# Reading an antibody interface on a bAvd-like domain

A phenylalanine near the end of the target's last helix lies among side chains from both halves of an antibody Fv. The target is a bAvd-like domain-containing protein from candidate-phyla bacteria.

Target sequence: MNNLDIPILQKTYELCKLFHQYSEKFPKKDRFTIGQRCENHILILLESVIYASKSAKDNKARLLFEISVKLDTLKILIRLLKEVKTIDLKQYAHLEECVFEIGKMLGGWIKFVH

Starting Fv: VH: EVQLVQSGAEVKKPGSSVKVSCKASGGSLRDFILSWVRQAPGQGLEWMGGIFPAIDVTNYAQKFQGRVTITADESTSTAYMELSSLRSEDTAVYYCARAPVDDPSFLDSWGQGTLVTVSS VL: NFMLTQPHSVSESPGKTVTISCTRSSGSIGDYNVYWYQQRPGSAPTTVIYRNTNRFSGVPDRFSGSIDSSSNSASLTISGLKTEDEADYYCQSDGDSETLGVFGGGTKLTVL

Co-folded model of the target and the binder:
């Protein structure tokens, strides 16, 4: 269950990779503040998805809710990066598309196991 | 667009197992949820369980817990439902059905059905 | 867990309107989604209505779905009834994961 063949893990990993690639070109003031905060948040999201996938049924509802909050927070952070022009509109759209796809799979996961 | 094609009818003896296949064409199993629904002769529809490949999770109706196993082979785009310890009341048409990843209850496309007859 | 109760059969003349009810035994029907399927004899079910009121692709607009919170029921209404509408109709609703995919008992529609 730790392999990246699972689509939700693959998409979260792709998000990590895509954000890292964009962050290489962030202005220094952003890279080590809001940029670093956002990247750390994405890594925590990946860890949380892995943890939930391995957890017992009676823990999953709580863990999935926590992931949903992290995903919502990430949407806000990505919007902030666009609003302060750390990323352009095309980069924003690509990141939001990844977050949207993860959100669809998470929403289905919550419903499918509850 | 996605079509679900199931394996052919089977005749089984009580106590044995049956494994029904469901092949998705025009798409990948990774893109949706697959459910299994059965219908005994002259009876209604009964959900048995499903598989959500995008999160690598299966879910089974409590009535079938312990007797049903649902699997998927991504390389062949084929899902399987295996029902063990067959009884005469398991005689039914078994359907696979597709649901979108964000609405697991919505069965928006159905296979043609597989008749399984359990008799001595 | 919950049950969905449908009338066993309904009948009506061509050109008229028929309504098939689907009553939820517990939990508010408005808190969940309702789906409707049509099954002709010898055929697999096909989708008619999803998420309470939305017609599936290719379904004529004479088919409509509705929710009545006061009776805790959903309804499938077929106006301008045609002989080709003769089929079994099933409602389905969601709930907890254990009850995912709960179906009503089905209603046989006869067009006379």
């Amino acid at each position: 269950m730790n392999n990246l063949d699972i689509p939700i893990l693959q998409k979260t990993y792709e998000l990590c990779k895509l954000f890292h690639q964009y962050s290489e070109k962030f202005p220094k003031k952003d890279r080590f503040t809001i940029g670093q905060r956002c990247e750390n948040h994405i890594l925590i999201l990946l860890e949380s998805v892995i943890y939930a996938s391995k957890s017992a049924k009676d823990n999953k509802a709580r863990l999935l809710f926590e992931i949903s909050v992290k995903l919502d927070t990430l949407k806000i952070l990505i919007r902030l990066l666009k609003e302060v022009k750390t990323i352009d509109l095309k980069q924003y759209a690509h990141l939001e598309e990844c977050v949207f796809e993860i959100g669809k799979m998470l929403g289905g996961w919550i419903k499918f196991v509850h | 667009e996605v079509q679900l094609v199931q394996s052919g009818a089977e005749v089984k003896k009580p106590g044995s197992s049956v494994k029904v296949s469901c092949k998705a064409s025009g798409g990948s199993l990774r893109d949706f949820i697959l459910s299994w629904v059965r219908q005994a002769p002259g009876q209604g529809l009964e959900w048995m369980g499903g598989i959500f490949p995008a999160i690598d999770v299966t879910n089974y109706a409590q009535k079938f817990q312990g007797r049903v196993t649902i699997t998927a082979d991504e390389s062949t785009s084929t899902a399987y439902m295996e029902l063990s310890s067959l009884r005469s009341e398991d005689t039914a048409v078994y359907y696979c059905a597709r649901a979108p990843v964000d609405d697991p209850s919505f069965l928006d496309s159905w296979g043609q059905g597989t008749l399984v007859t359990v008799s001595s | 867990n919950f049950m969905l109760t449908q009338p066993h059969s309904v009948s009506e003349s061509p050109g008229k309107t028929v309504t098939i009810s689907c009553t939820r035994s517990s939990g508010s029907i408005g808190d969940y989604n309702v789906y409707w399927y049509q099954q002709r004899p010898g055929s697999a079910p096909t989708t008619v209505i999803y998420r309470n009121t939305n017609r599936f692709s290719g379904v004529p607009d004479r088919f409509s779905g509705s929710i009545d919170s006061s009776s805790n029921s959903a309804s499938l209404t077929i106006s301008g009834l045609k002989t080709e509408d003769e089929a079994d109709y099933y409602c389905q609703s969601d709930g907890d994961s254990e009850t995912l995919g709960v179906f009503g008992g089905g209603t046989k529609l006869t067009v006379l």

All structures and binding effects here are inferred by computation, not observed. Antibody residues carry H: (heavy) or L: (light), target residues have no prefix, and numbering is sequential along each chain. Each variant is built on and compared with the baseline, the best design so far.

## The target's N-terminal edge and nearby helices

H:Arg30 rests on Pro7 and hydrogen-bonds to Gln10 and the Asp5 backbone, while H:Asp103 forms a salt bridge with Lys111. Would H:R30A/H:D103N be a gain or a loss for binding? Neither, by prediction, so the baseline stays. The alanine only grazes Pro7 and the asparagine only grazes Lys111, suggesting that these polar bonds add little at this stage.

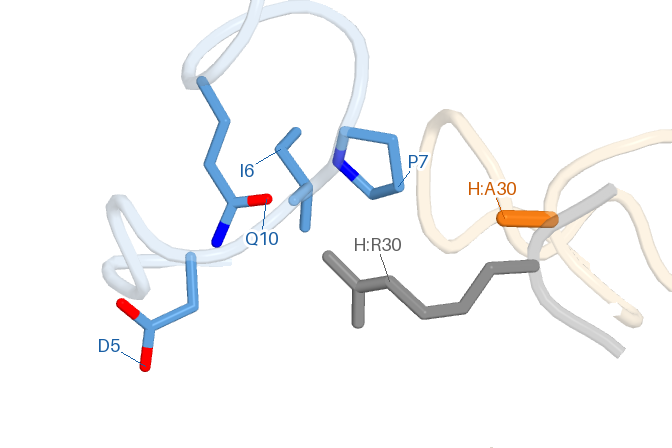
H:R30A, with the old side chain gray, the new one orange, and target residues Asp5, Ile6, Pro7 and Gln10 blue. Throughout, dashed lines are the polar contacts of just the one model drawn; a bond that most other predictions lack is treated as absent in the text.

H:Ile55 lies against Ile8 and Trp109, and L:Phe56 has no lasting target contact. Does H:I55L/L:F56P weaken or strengthen the grip? The modelled grip is essentially unchanged, and neither replacement is kept. The pose shifts, with leucine meeting Ser53 and Trp109 and proline staying clear of the target. One hydrophobic fit seems to substitute for another.

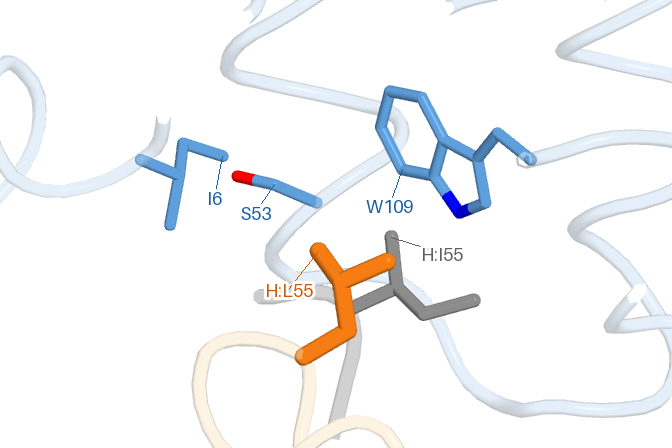
H:I55L beside Ile6, Ser53 and Trp109, with the old binder laid onto the new pose.

H:R30Y/H:D102L/L:G95R replaces the same arginine, an aspartate against Lys104, and a glycine brushing His114. What is its effect on binding? The computed effect is neutral, leaving the baseline in place. Tyrosine keeps only Pro7, leucine contacts Lys104 and Gly107 and makes a backbone hydrogen bond to Lys111, and L:Arg95 still just brushes His114. Gains and losses may cancel.

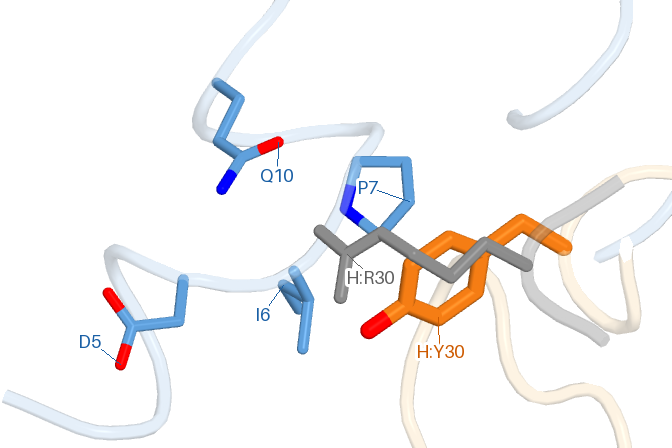
H:R30Y beside Asp5, Ile6, Pro7 and Gln10.

H:Val57 sits against Phe112, and H:Val101 skims Lys104 and Gly108. Does H:V57D/H:V101L compromise recognition? No, predicted recognition improves, and this variant becomes the baseline. Aspartate retains Phe112 and adds a salt bridge to Lys60, leucine settles against Lys104, and H:Phe52 picks up Trp109. Charge pairing and the longer side chain may both help, but their shares cannot be separated.

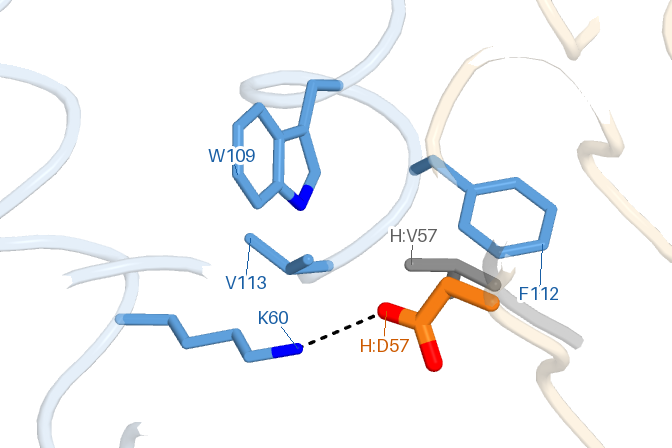
H:V57D among Lys60, Trp109, Phe112 and Val113.

H:Arg30 now bonds with Asp5 and rests on Pro7, H:Ile55 touches Ile8 and Trp109, and H:Asp102 meets Lys104 with a backbone hydrogen bond to Lys111. How does H:R30L/H:I55F/H:D102E affect recognition? It improves greatly in the model, and all three replacements carry forward.

H:Leu30 contacts Met1 and Asp5, H:Phe55 spans Ile6, Ile8, Ser53 and Trp109, and H:Glu102 keeps only Lys104. Nearby, H:Asp57 gains a hydrogen bond to Trp109, and H:Leu101 reaches Met105. Fuller coverage of a largely nonpolar surface is a plausible cause, though no single replacement can claim it.

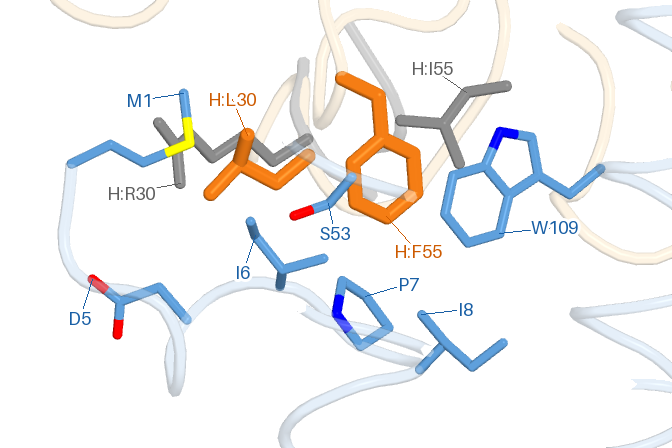
H:I55F/H:R30L beside Met1, Asp5, Ile6, Pro7, Ile8, Ser53 and Trp109, with the old binder laid onto the new pose.

## The helix bearing Lys111 and Phe112

H:Phe52 leans on Trp109 and Phe112, and H:Pro104 fits against Gly108, Lys111 and Phe112. Would H:F52M/H:P104W be a gain or a loss? A large predicted loss, so the baseline holds. Methionine keeps both partners, but tryptophan retains only Phe112, and the H:Asp103 salt bridge disappears. Compact proline probably suits the close approach to Gly108 better than a bulky indole does.

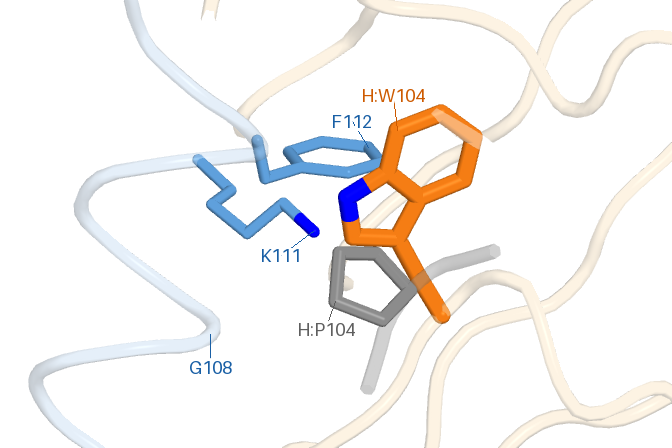
H:P104W beside Gly108, Lys111 and Phe112.

H:G50A/H:F55E/H:D103T changes a glycine grazing Phe112, the ring spanning Ile6, Ile8, Ser53 and Trp109, and an aspartate paired with Lys111. Does it weaken or strengthen the grip? The computed grip weakens sharply, and the variant is dropped. Alanine reaches Phe112, but threonine leaves Lys111. Glutamate keeps Trp109 and gains hydrogen bonds with Ser53 and, through backbone, Lys60, yet loses both isoleucines. Placing a charge on this nonpolar patch may cost more than those bonds repay.

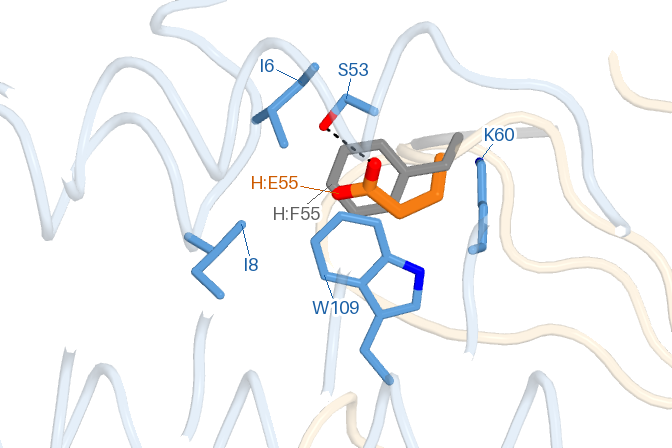
H:F55E among Ile6, Ile8, Ser53, Lys60 and Trp109.

H:Ser105 hydrogen-bonds to Lys111, and L:Leu100 lies against Lys111 and Phe112. What is the effect of H:S105R/L:L100Y? It is strongly unfavourable to predicted binding, and the baseline remains. Tyrosine contacts Phe112 and His114 and hydrogen-bonds to their backbones, while arginine scarcely meets Lys111. That lysine loses its salt bridges to both H:Asp103 and L:Asp94, so added bulk and positive charge probably disrupt its acidic surroundings.

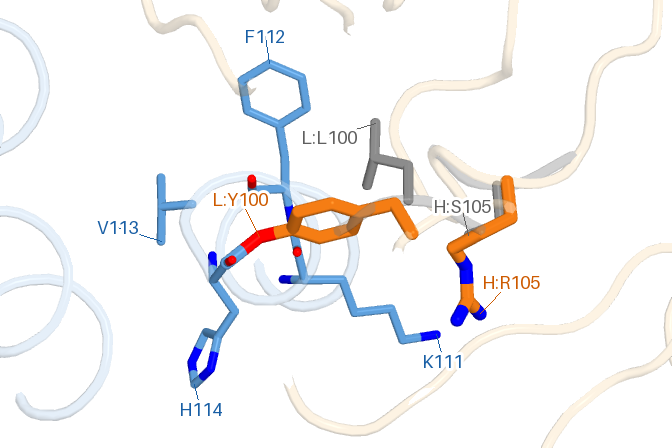
L:L100Y/H:S105R beside Lys111, Phe112, Val113 and His114.

L:Asn33 skims Lys111, while L:Asp94 presses against it in a salt bridge. Does L:N33W/L:D94Q compromise recognition? Yes, severely in the model, and neither replacement stays. Tryptophan finds no stable contact, and glutamine hardly reaches the lysine. Losing the charge pair is a likely cause, although the tryptophan's bulk could contribute.

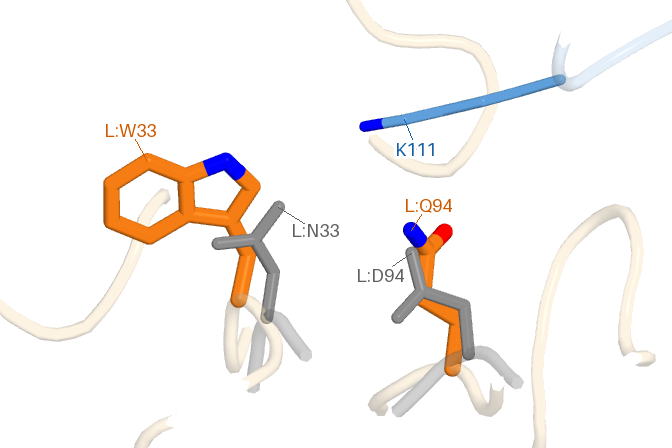
L:D94Q/L:N33W beside Lys111.

H:Glu102 rests on Lys104, and L:Gly101 has no lasting target contact. How does H:E102D/L:G101I affect recognition? Predicted recognition improves, making this the baseline. The restored aspartate still touches Lys104, and isoleucine makes no steady contact with the target. The contacts do not explain the gain.

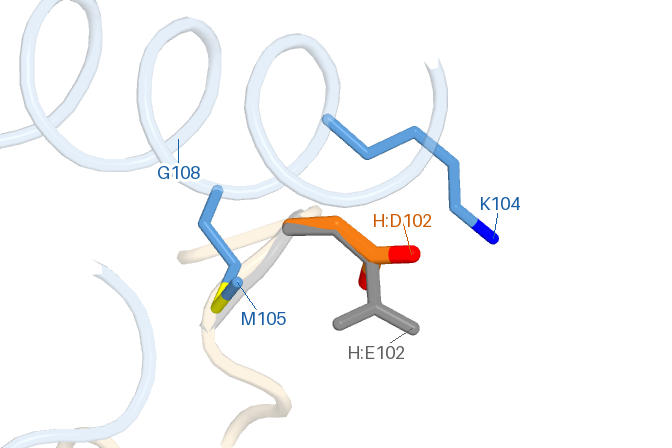
H:E102D beside Lys104, Met105 and Gly108.

H:Asp103 still pairs with Lys111, and L:Leu100 touches Lys111 and Phe112. Would H:D103W/L:L100V be a gain or a loss? A large computed loss, so the variant is set aside. Tryptophan only brushes Lys111, the shorter valine loses both partners, and H:Asn59 no longer lies against Phe112. Because losing this salt bridge is tolerated in the earlier H:D103N variant, lost packing or added bulk may matter more here.

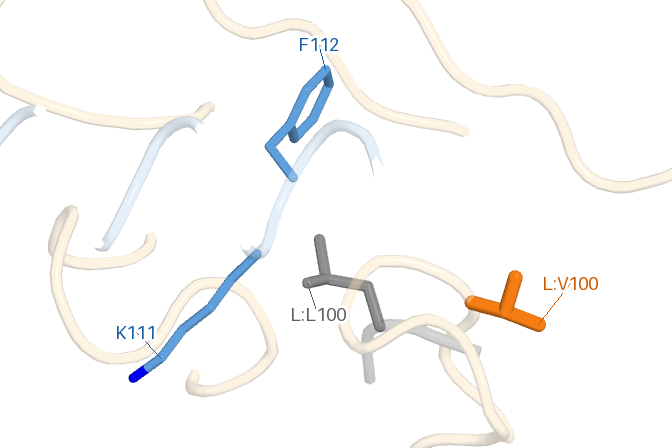
L:L100V beside Lys111 and Phe112.

## CDR-H2 and the patch around Ile8

H:Ile51 grazes Phe112, and H:Phe55 covers Ile6, Ile8, Ser53 and Trp109. Does H:I51H/H:F55M weaken or strengthen the grip? The expected grip is far weaker, and the baseline stands. Histidine still grazes Phe112, methionine loses only Ser53, and H:Ala54 leaves Ile6. Such modest changes hardly explain the drop, though a polar histidine might unsettle the base of the loop.

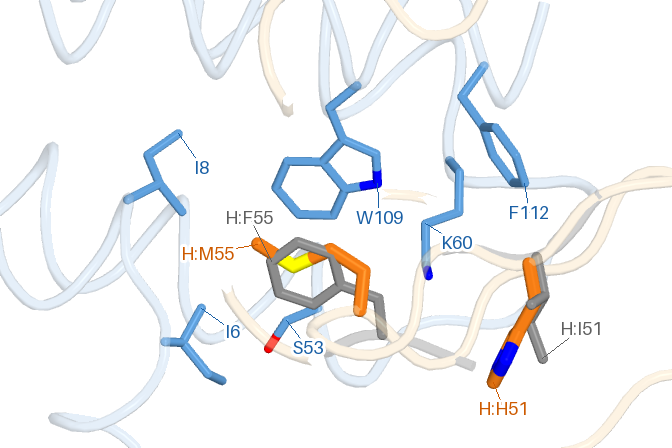
H:F55M/H:I51H among Ile6, Ile8, Ser53, Lys60, Trp109 and Phe112.

H:D31N/H:F55V replaces an aspartate skimming Pro7 and the same aromatic ring. What is its effect on binding? The prediction is neutral, and the baseline is retained. Asparagine has no steady contact, and valine holds just Ile8 and Trp109. Meanwhile, H:Phe52 gains Met105 and Gly108, and H:Leu30 trades Asp5 for Pro7. This repacking may compensate, and the ring appears dispensable in this setting.

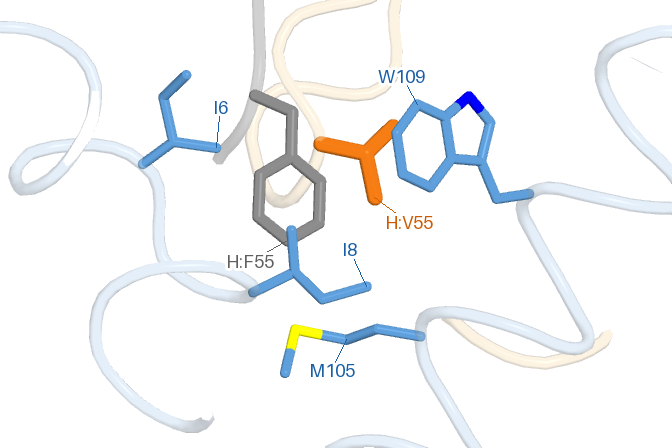
H:F55V beside Ile6, Ile8, Met105 and Trp109, with the old binder laid onto the new pose.

H:F55I/L:Y35F alters that ring together with a tyrosine lightly touching Lys111. Does it compromise recognition? Yes, modelled recognition suffers greatly, and the variant is not kept. Isoleucine holds Ile8 and Trp109, H:Asp57 loses its hydrogen bond to Trp109, and L:Phe35 has no stable contact. Since valine is tolerated with the same partners, the missing tyrosine hydroxyl or the lost hydrogen bond may be responsible, but neither is tested alone.

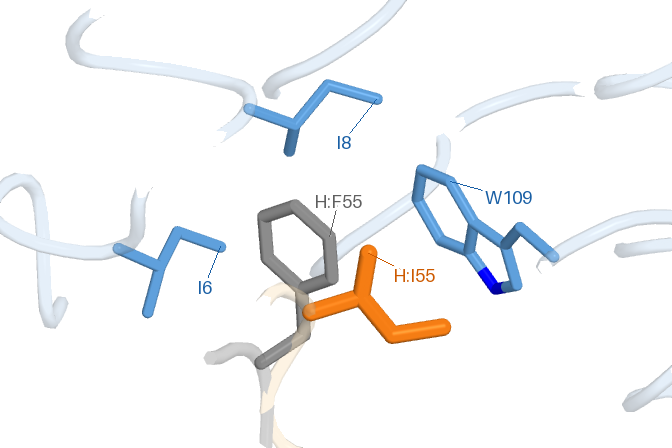
H:F55I beside Ile6, Ile8 and Trp109, with the old binder laid onto the new pose.

H:Ile33 rests against Phe112, and H:Ala54 against Ile6. How does H:I33L/H:A54K affect recognition? Predicted recognition falls steeply, and the baseline is unchanged. The complex cannot be modelled reliably, so there are no new contacts to read. A long, charged lysine may not fit where alanine does, but that is conjecture.

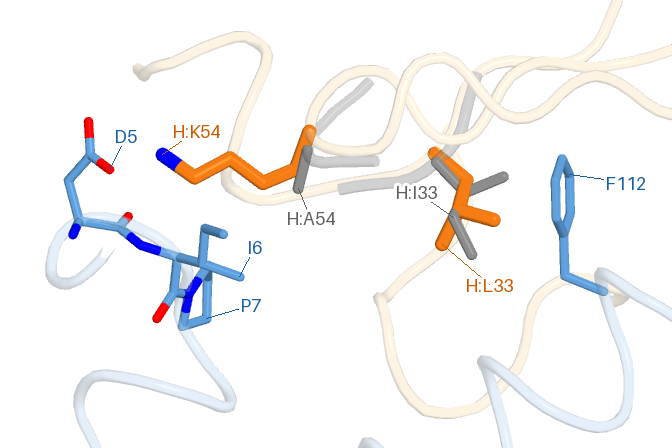
H:A54K/H:I33L with Asp5, Ile6, Pro7 and Phe112.

## The whole interface

The best design is the baseline reached with H:E102D/L:G101I. It differs from the start by H:R30L/H:I55F/H:V57D/H:V101L/L:G101I and is predicted to bind far better, with a confidently modelled interface.

Final Fv: VH: EVQLVQSGAEVKKPGSSVKVSCKASGGSLLDFILSWVRQAPGQGLEWMGGIFPAFDDTNYAQKFQGRVTITADESTSTAYMELSSLRSEDTAVYYCARAPLDDPSFLDSWGQGTLVTVSS VL: NFMLTQPHSVSESPGKTVTISCTRSSGSIGDYNVYWYQQRPGSAPTTVIYRNTNRFSGVPDRFSGSIDSSSNSASLTISGLKTEDEADYYCQSDGDSETLIVFGGGTKLTVL

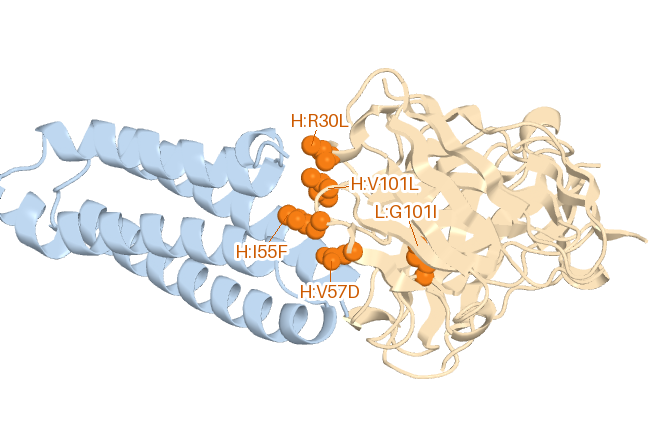
The final complex, with the target pale blue, the binder pale orange, and side chains that differ from the start as orange spheres.

The predictions favour a mostly nonpolar enclosure for Phe112, built from H:Ile33, H:Phe52, compact H:Pro104 and L:Leu100, with H:Asn59 bonding to its backbone. For the nearby lysines they favour acidic and polar partners: H:Asp57 for Lys60, and L:Asp94, H:Asp103 and H:Ser105 for Lys111. Against Ile8 and Trp109 they favour a hydrophobic residue at H:55, with phenylalanine and valine variants faring similarly, beside a small H:Ala54. Leucines at H:30 and H:101 accompany predicted gains, although H:30, like H:102, accepts varied side chains.

Because the replacements come in groups, the cautions are inferences. The predictions argue against charge at H:54 or H:55, bulky groups crowding Lys111 and Phe112, neutralising L:Asp94 and shortening L:Leu100. They also favour keeping H:Ile51 and L:Tyr35, however slight their contact with the target.